# Fitting a nanobody to a bacterial SWIM-type domain-containing protein

A tryptophan on a β-strand, with its broad indole ring, was the landmark of our site on this bacterial SWIM-type domain-containing protein. All structures and binding effects here were computed rather than measured, so they may be mistaken.

The target: MDLPIVVSMNPMLYTDRSGQKWAVSGEHWVEVPDALTLDEVGKYMIVEQRETPAVSRDVRSWQVQGSKGNTYTVTDNGGTWTCTCPGFGWRRKCKHVEAQKNESR

The starting nanobody: QVQLQESGGGLVQAGGSLRLSCATSTHLSSDYIVAWFRQAPGKEREFVAVLWLGGGTTDYANSVKNRFTISRDNAKNTVYLQMNSLKPEDTAVYYCAAVNRRGLRVISRDDYNWGQGTQVTVSS

Folding the sequences together gives this model.
Amino acid sequence: MDLPIVVSMNPMLYTDRSGQKWAVSGEHWVEVPDALTLDEVGKYMIVEQRETPAVSRDVRSWQVQGSKGNTYTVTDNGGTWTCTCPGFGWRRKCKHVEAQKNESR
Amino acid sequence: QVQLQESGGGLVQAGGSLRLSCATSTHLSSDYIVAWFRQAPGKEREFVAVLWLGGGTTDYANSVKNRFTISRDNAKNTVYLQMNSLKPEDTAVYYCAAVNRRGLRVISRDDYNWGQGTQVTVSS
């Protein structure tokens, strides 16, 4: 399994009874070095975007083209905007989201 | 190869409670992690709750936190999911799954042994 793995919940660090340290996010567990701090957990786990609110019927999505012909998905879920592009990071901003917000007014 | 069987599903009114059981074919040692998942029609199977049998550590998806509780009985062959304050959005087939973490460095859904599922339907 290639590291880091993509997970849906913020990782936590646990030391088991044998002394082995783990990064844990729900069902996902990854052995980590004893010295690993939470600041470094991104070497082992990367949190995917906010969970999709499956109960919301107001979800709107758009397919947008990247500069190299890639297609990305911009989603507005009840005012929470996301994009699948590489530029949409943990700050939850990108040019595609901003452009779509302006067009959707 | 551990086998898992869910039970306790059914129809319940919104606001109600239900307890699911996951019976295992053998005693699960402290190296096991047991988790509940659910899958509504047309949706991906999603994580609900996890219990590490060795330390008693639990975690929950945000959508069920403070409403659902995963636990284990003293016999150690059954893991439960207590579901309180149920909502129509909780309607799904619920699956239990278990993995022996010993010897694994990375644990993901493909490593788990899965039960067959039990239907939970929450009416409004």
């Amino acid at each position: 399994m290639d590291l880091p793995i993509v997970v849906s919940m913020n990782p936590m660090l646990y030391t088991d009874r044998s002394g082995q340290k783990w990064a844990v996010s729900g069902e996902h567990w990854v052995e980590v070095p004893d010295a690993l701090t939470l600041d470094e957990v991104g070497k082992y786990m990367i949190v995917e975007q906010r969970e999709t609110p499956a109960v919301s019927r107001d979800v709107r999505s758009w397919q947008v083209q990247g500069s190299k012909g890639n297609t990305y998905t911009v989603t507005d879920n009840g005012g929470t905007w996301t994009c699948t592009c590489p530029g949409f990071g943990w700050r939850r901003k990108c040019k595609h989201v901003e452009a779509q917000k302006n067009e959707s007014r | 190869q551990v086998q898992l069987q869910e039970s306790g599903g059914g129809l319940v009114q919104a606001g109600g409670s239900l307890r699911l059981s996951c019976a295992t074919s053998t005693h699960l040692s402290s190296d096991y992690i047991v988790a509940w998942f659910r899958q509504a029609p047309g949706k991906e199977r999603e994580f609900v709750a996890v219990l590490w049998l060795g330390g008693g550590t639990t975690d929950y998806a945000n959508s069920v936190k403070n409403r659902f509780t995963i636990s284990r009985d003293n016999a150690k062959n059954t893991v439960y999911l207590q579901m309180n304050s149920l909502k129509p959005e909780d309607t799904a087939v619920y699956y239990c799954a278990a993995v022996n973490r010993r010897g694994l460095r990375v644990i993901s859904r493909d490593d788990y042994n899965w039960g067959q599922g039990t239907q939970v339907t929450v009416s409004s």

Numbering runs sequentially along each chain, without an antibody scheme. That tryptophan, target W29, touched all three CDRs through binder I33, W52 and I107. Nearby, target D16 and E27 formed salt bridges with binder R101 and R109.

## 1. T57I+S108L

This pair was predicted to enhance affinity and became the running best. In CDR2, I57 settled against target Y14, which threonine had only grazed. In CDR3, serine had brushed target M1 and H28, whereas L108 lay against M1, I5 and W90. Both substitutions gave nonpolar neighbors a nonpolar partner, though their separate shares were unknown.

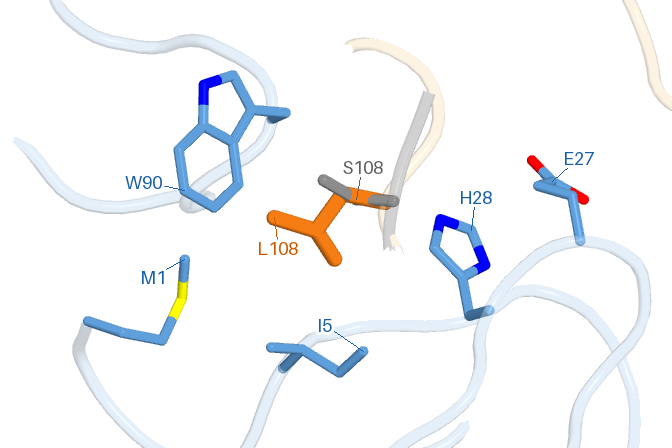
S108L near target M1, I5, H28 and W90, with the old side chain gray, the new one orange and target residues blue. These views use one predicted model apiece and draw its polar contacts as dashes; the text follows the consensus of the predictions, so the two can differ.

## 2. R101K

With lysine at this CDR3 position, the mutant was predicted to bind more tightly, and we kept it. K101 preserved the salt bridge to target D16 and the contact with W22, and added W29. Its slimmer tip may have fitted better between the tryptophans while still supplying the charge.

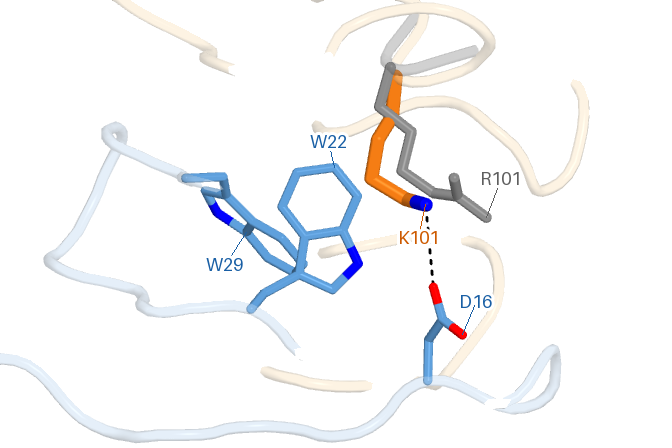
R101K beside target D16, W22 and W29, with the old binder laid onto the new pose.

## 3. R105W

R105W was expected to reduce affinity and was dropped. Either CDR3 residue rested against target E31 and made a backbone-to-backbone hydrogen bond with it, so the contacts offered no explanation. A positive side chain may simply suit a neighboring glutamate better.

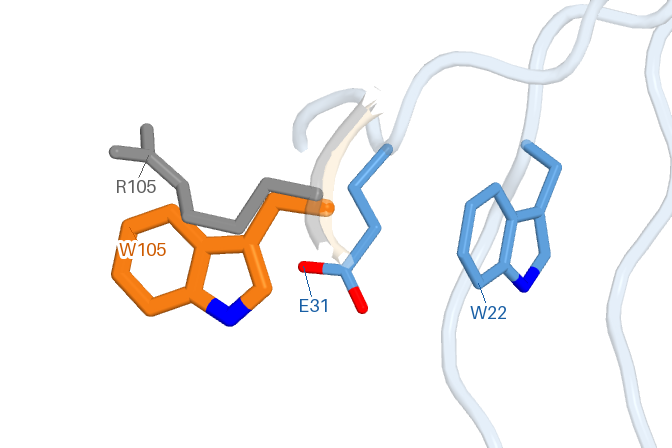
R105W with target W22 and E31.

## 4. Y112F

Removing this CDR3 hydroxyl was predicted to be deleterious, so tyrosine stayed. The ring still met target E27, but the hydrogen bond to its backbone was gone. Binder W52 gained contact with target R17, and binder D59 a hydrogen bond to the target's G26 backbone, apparently without making up the loss.

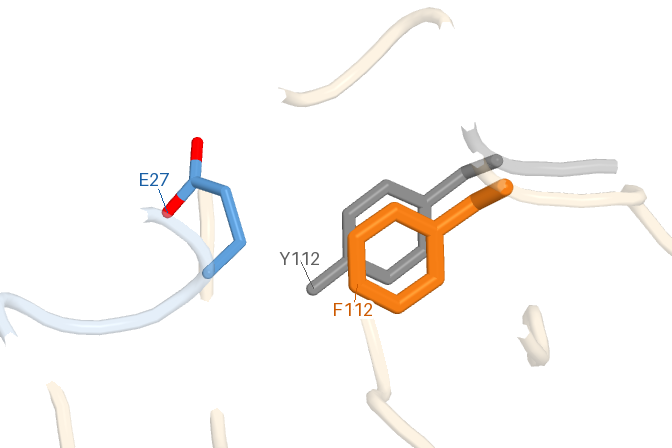
Y112F next to target E27.

## 5. K101R+L108S

Restoring these two starting residues was predicted to weaken binding, and we kept neither. R101 held the salt bridge to target D16 but lost both tryptophans, while S108 only skimmed target M1 and H28. Binder Q39 and R45 also let go of target T84 and P86. Less nonpolar contact was a plausible cause.

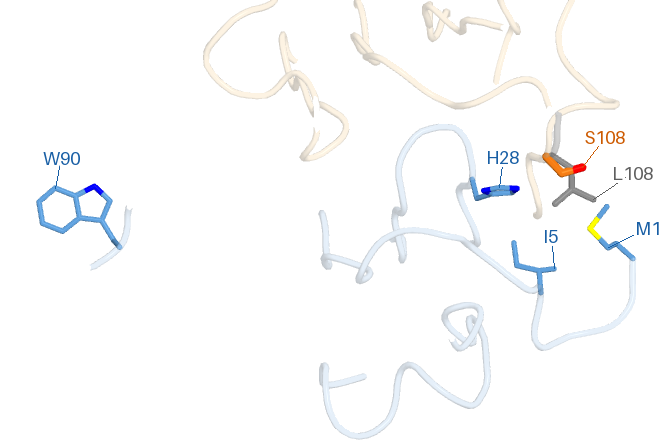
L108S among target M1, I5, H28 and W90.

## 6. G54F+I107D+L108V

This mutant was predicted to bind far more weakly and was discarded. It could not be placed reliably, so its contacts were unknown. Binder I107 had lain against target W22 and W29, an unwelcoming place for aspartate's charge. Bulk at CDR2 position 54, near target R17, or the shorter V108 could also have mattered.

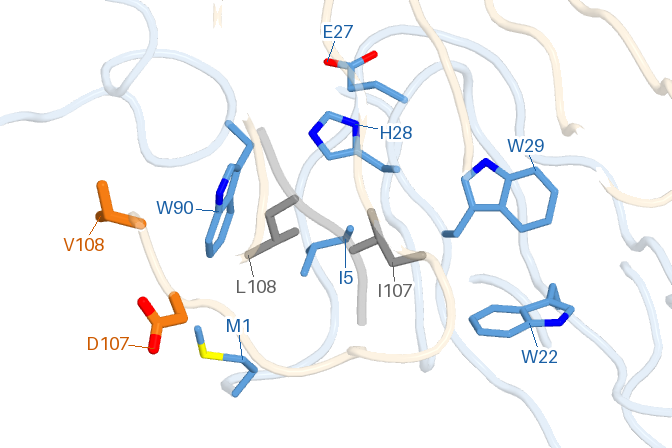
L108V and I107D near target M1, I5, W22 and W29, with the mutant laid onto the earlier pose.

## 7. K101R+V106F+I107F

A large drop in affinity was expected here, with no trustworthy pose, and the running best stood. Binder V106 had touched target M1 and V30, while I107 had paired its backbone with target W29. Adjacent rings may have crowded this stretch of CDR3, and the less favored arginine had also returned.

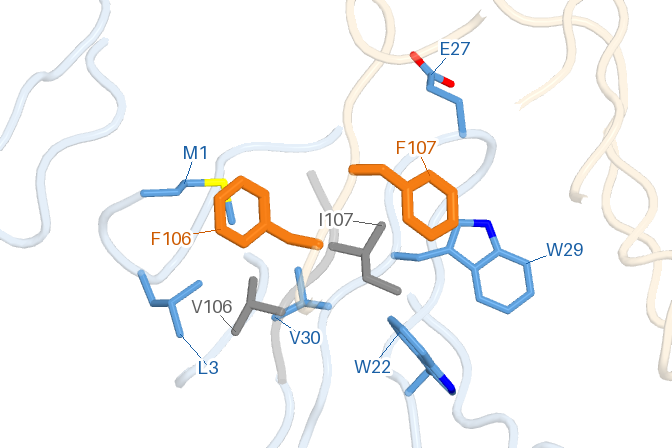
I107F and V106F near target M1, W22, W29 and V30.

## 8. I33Y+I57G+L108M

These three were predicted to be strongly deleterious and were set aside. In CDR1, Y33 still touched target W29, but G57 lost that ring and hardly reached Y14. M108 kept target I5, exchanging M1 and W90 for H28. Binder K101 also lost its salt bridge to target D16, so the damage could have had several sources.

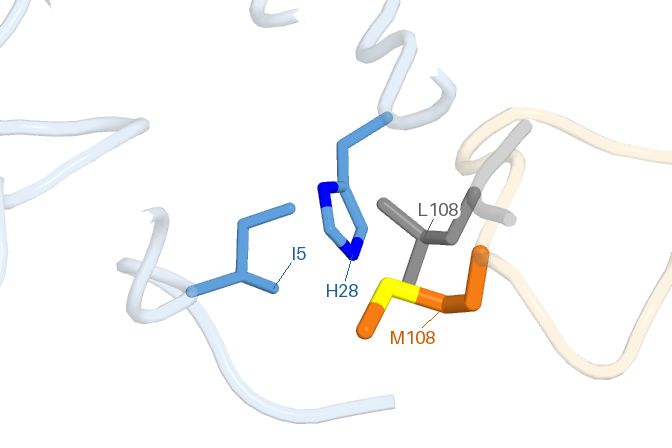
L108M with target I5 and H28, the old binder laid onto the new pose.

## 9. G55H+I57A

The prediction for this CDR2 pair was weaker binding, and it went no further. Glycine had grazed target Y14, and H55 found no lasting partner. A57 still touched Y14 but no longer reached target W29, suggesting that a methyl group was too short to span both rings.

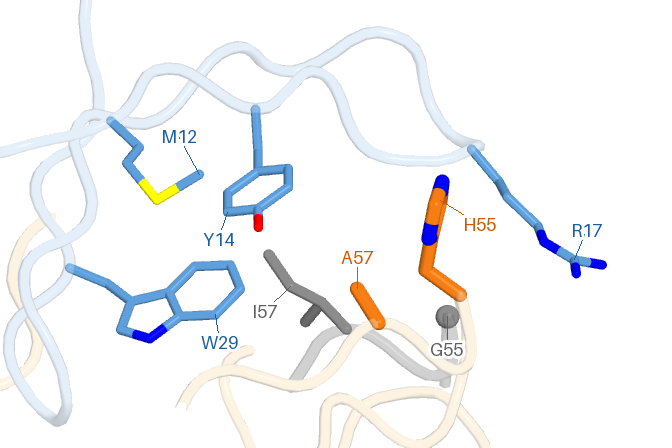
I57A and G55H near target M12, Y14, R17 and W29.

## 10. I57L+L104F+L108V

Together these were predicted to be beneficial, and all three entered the running best. L57 kept target Y14 and W29 and added M12, perhaps because leucine branches farther from the backbone. In CDR3, F104 only brushed target W22 and E31, as leucine had. V108 kept target M1 and traded I5 and W90 for H28. No substitution could be credited alone.

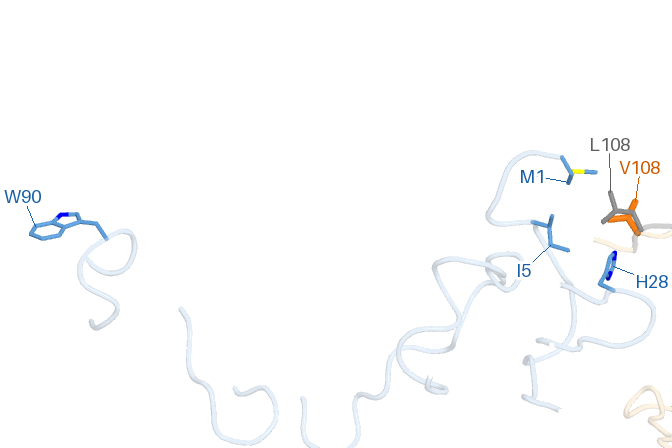
L108V among target M1, I5, H28 and W90.

## 11. V108I

V108I was predicted to be essentially neutral, so valine remained. Both side chains lay against target M1 and H28, and the extra carbon found no new partner.

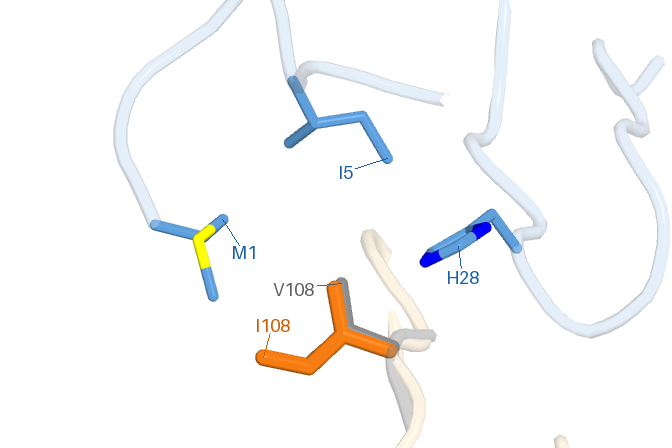
V108I beside target M1, I5 and H28.

## 12. I33L+L57Q+Y112S

We expected this mutant to bind much more weakly and left it behind. No dependable pose emerged. Glutamine brought a polar amide where leucine had met target M12, Y14 and W29, and serine removed the tyrosine that had reached target E27. Either might have hurt, as might reshaping binder position 33 beside W29.

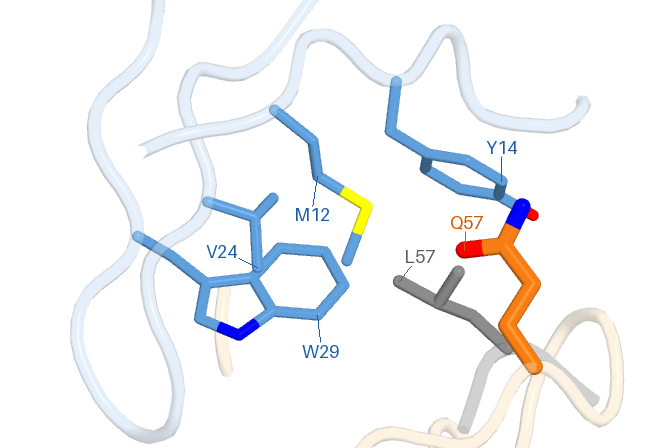
L57Q near target M12, Y14, V24 and W29, with the mutant laid onto the earlier pose.

## 13. K101G+I107V

Shortening both side chains was expected to reduce affinity, and the running best was unchanged. V107 preserved the backbone hydrogen bond and contact with target W29. G101 lost the salt bridge to target D16 and nearly all tryptophan contact, making it the likelier cause.

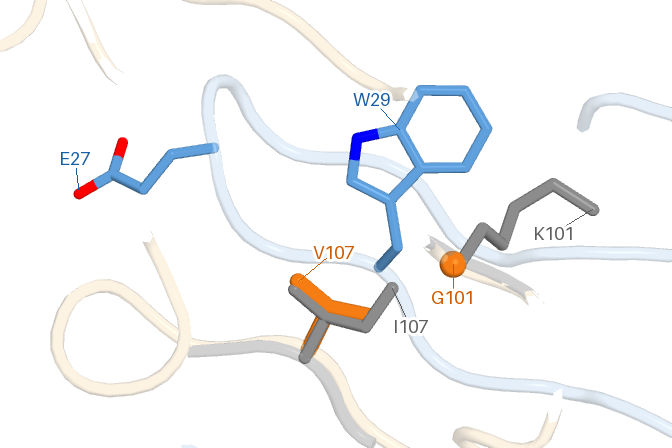
I107V and K101G with target E27 and W29, the old binder laid onto the new pose.

## 14. V50W+I107Q+V108R

This combination was predicted to be severely deleterious, gave no credible pose and was rejected. Binder V50 had sat against target G26, possibly leaving little room for an indole. Glutamine and arginine also brought polarity where aliphatic side chains had met target W29, M1 and H28.

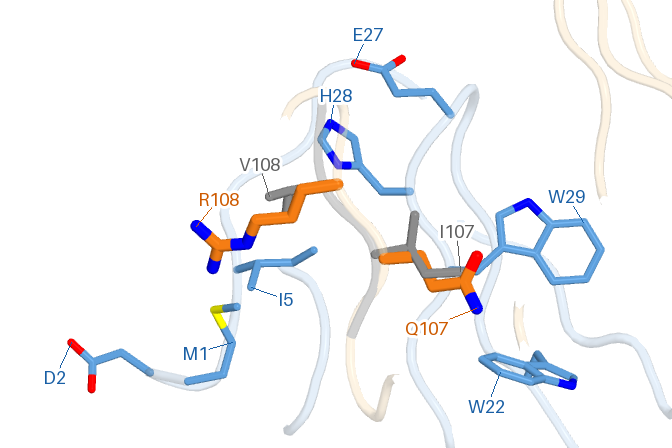
I107Q and V108R near target M1, H28 and W29.

## 15. F104K+I107H

Affinity was predicted to fall with this pair, which we did not keep. H107 retained the backbone bond and contact with target W29, and K104 newly reached that ring. Elsewhere, binder L57 lost W29, R109 no longer lay against target E27, and W52 exchanged target D16 for W22 and V24. The rearrangement may have cost more than it gained.

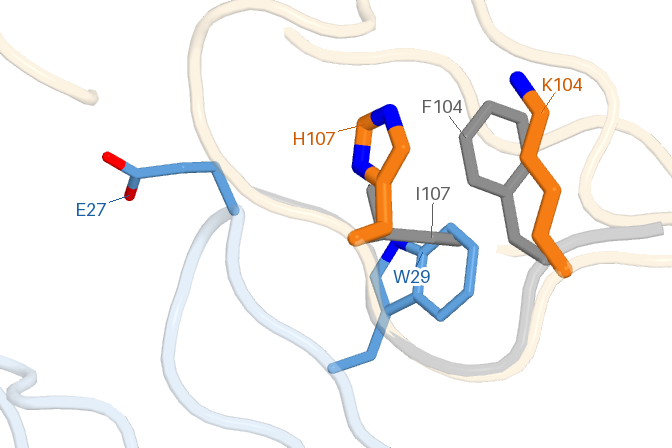
I107H and F104K with target E27 and W29.

## 16. I33M+G55I+K101Y

Much weaker binding was predicted for this mutant, and it was dropped. M33 kept target W29 and I55 reached target R17, but the pose shifted and binder D59 lost target M12. Y101 touched target D16 and W22 yet had no charge for the salt bridge, a likely contributor.

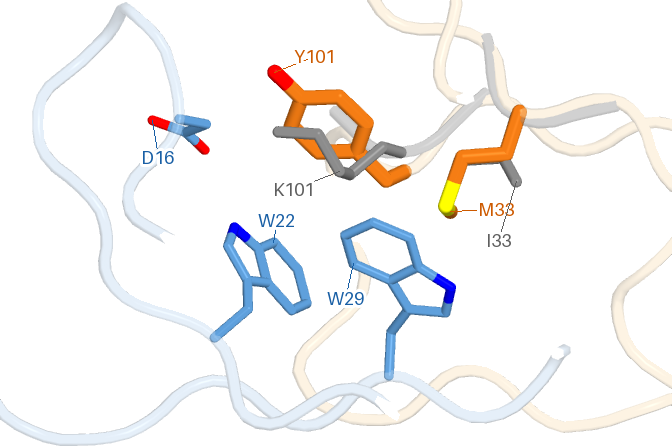
K101Y and I33M near target D16, W22 and W29, with the old binder laid onto the new pose.

## What the target wants

The overall best was mutant 10, carrying T57L+R101K+L104F+S108V relative to the start. It was predicted to bind far more tightly than the starting nanobody, with moderate confidence in the modelled interface.

Its sequence: QVQLQESGGGLVQAGGSLRLSCATSTHLSSDYIVAWFRQAPGKEREFVAVLWLGGGLTDYANSVKNRFTISRDNAKNTVYLQMNSLKPEDTAVYYCAAVNKRGFRVIVRDDYNWGQGTQVTVSS

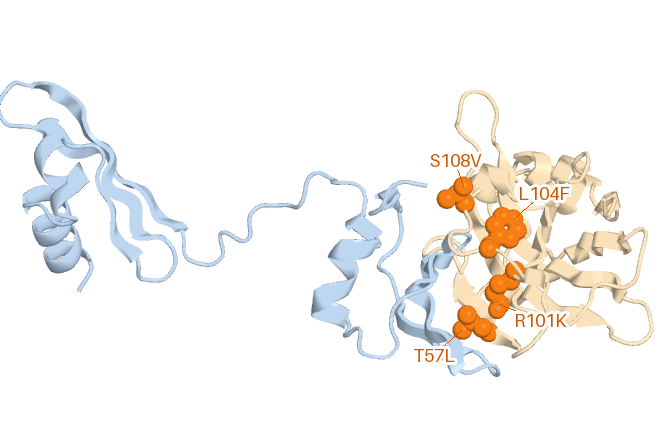
The final complex, with the target pale blue, the binder pale orange and side chains that differ from the start as orange spheres.

The predictions favored nonpolar cover for target W29, supplied by binder I33, W52, L57 and I107, with leucine at 57 also spanning target M12 and Y14. They favored lysine over arginine at 101, pairing with target D16 beside the tryptophans. At 108, valine and isoleucine served about equally against target M1 and H28.

Binder R105 and I107 paired their backbones with target E31 and W29, and arginine was preferred to tryptophan at 105. Target E27 was held by binder F37, F47, R109 and Y112, whose hydroxyl appeared worth keeping.

The predictions argued against losing that hydroxyl or the charge at 101. More tentatively, since these substitutions came only in combinations, they disfavored tiny or polar residues at 57, polar or aromatic ones at 107, and added bulk at 50, 54, 55 or 106.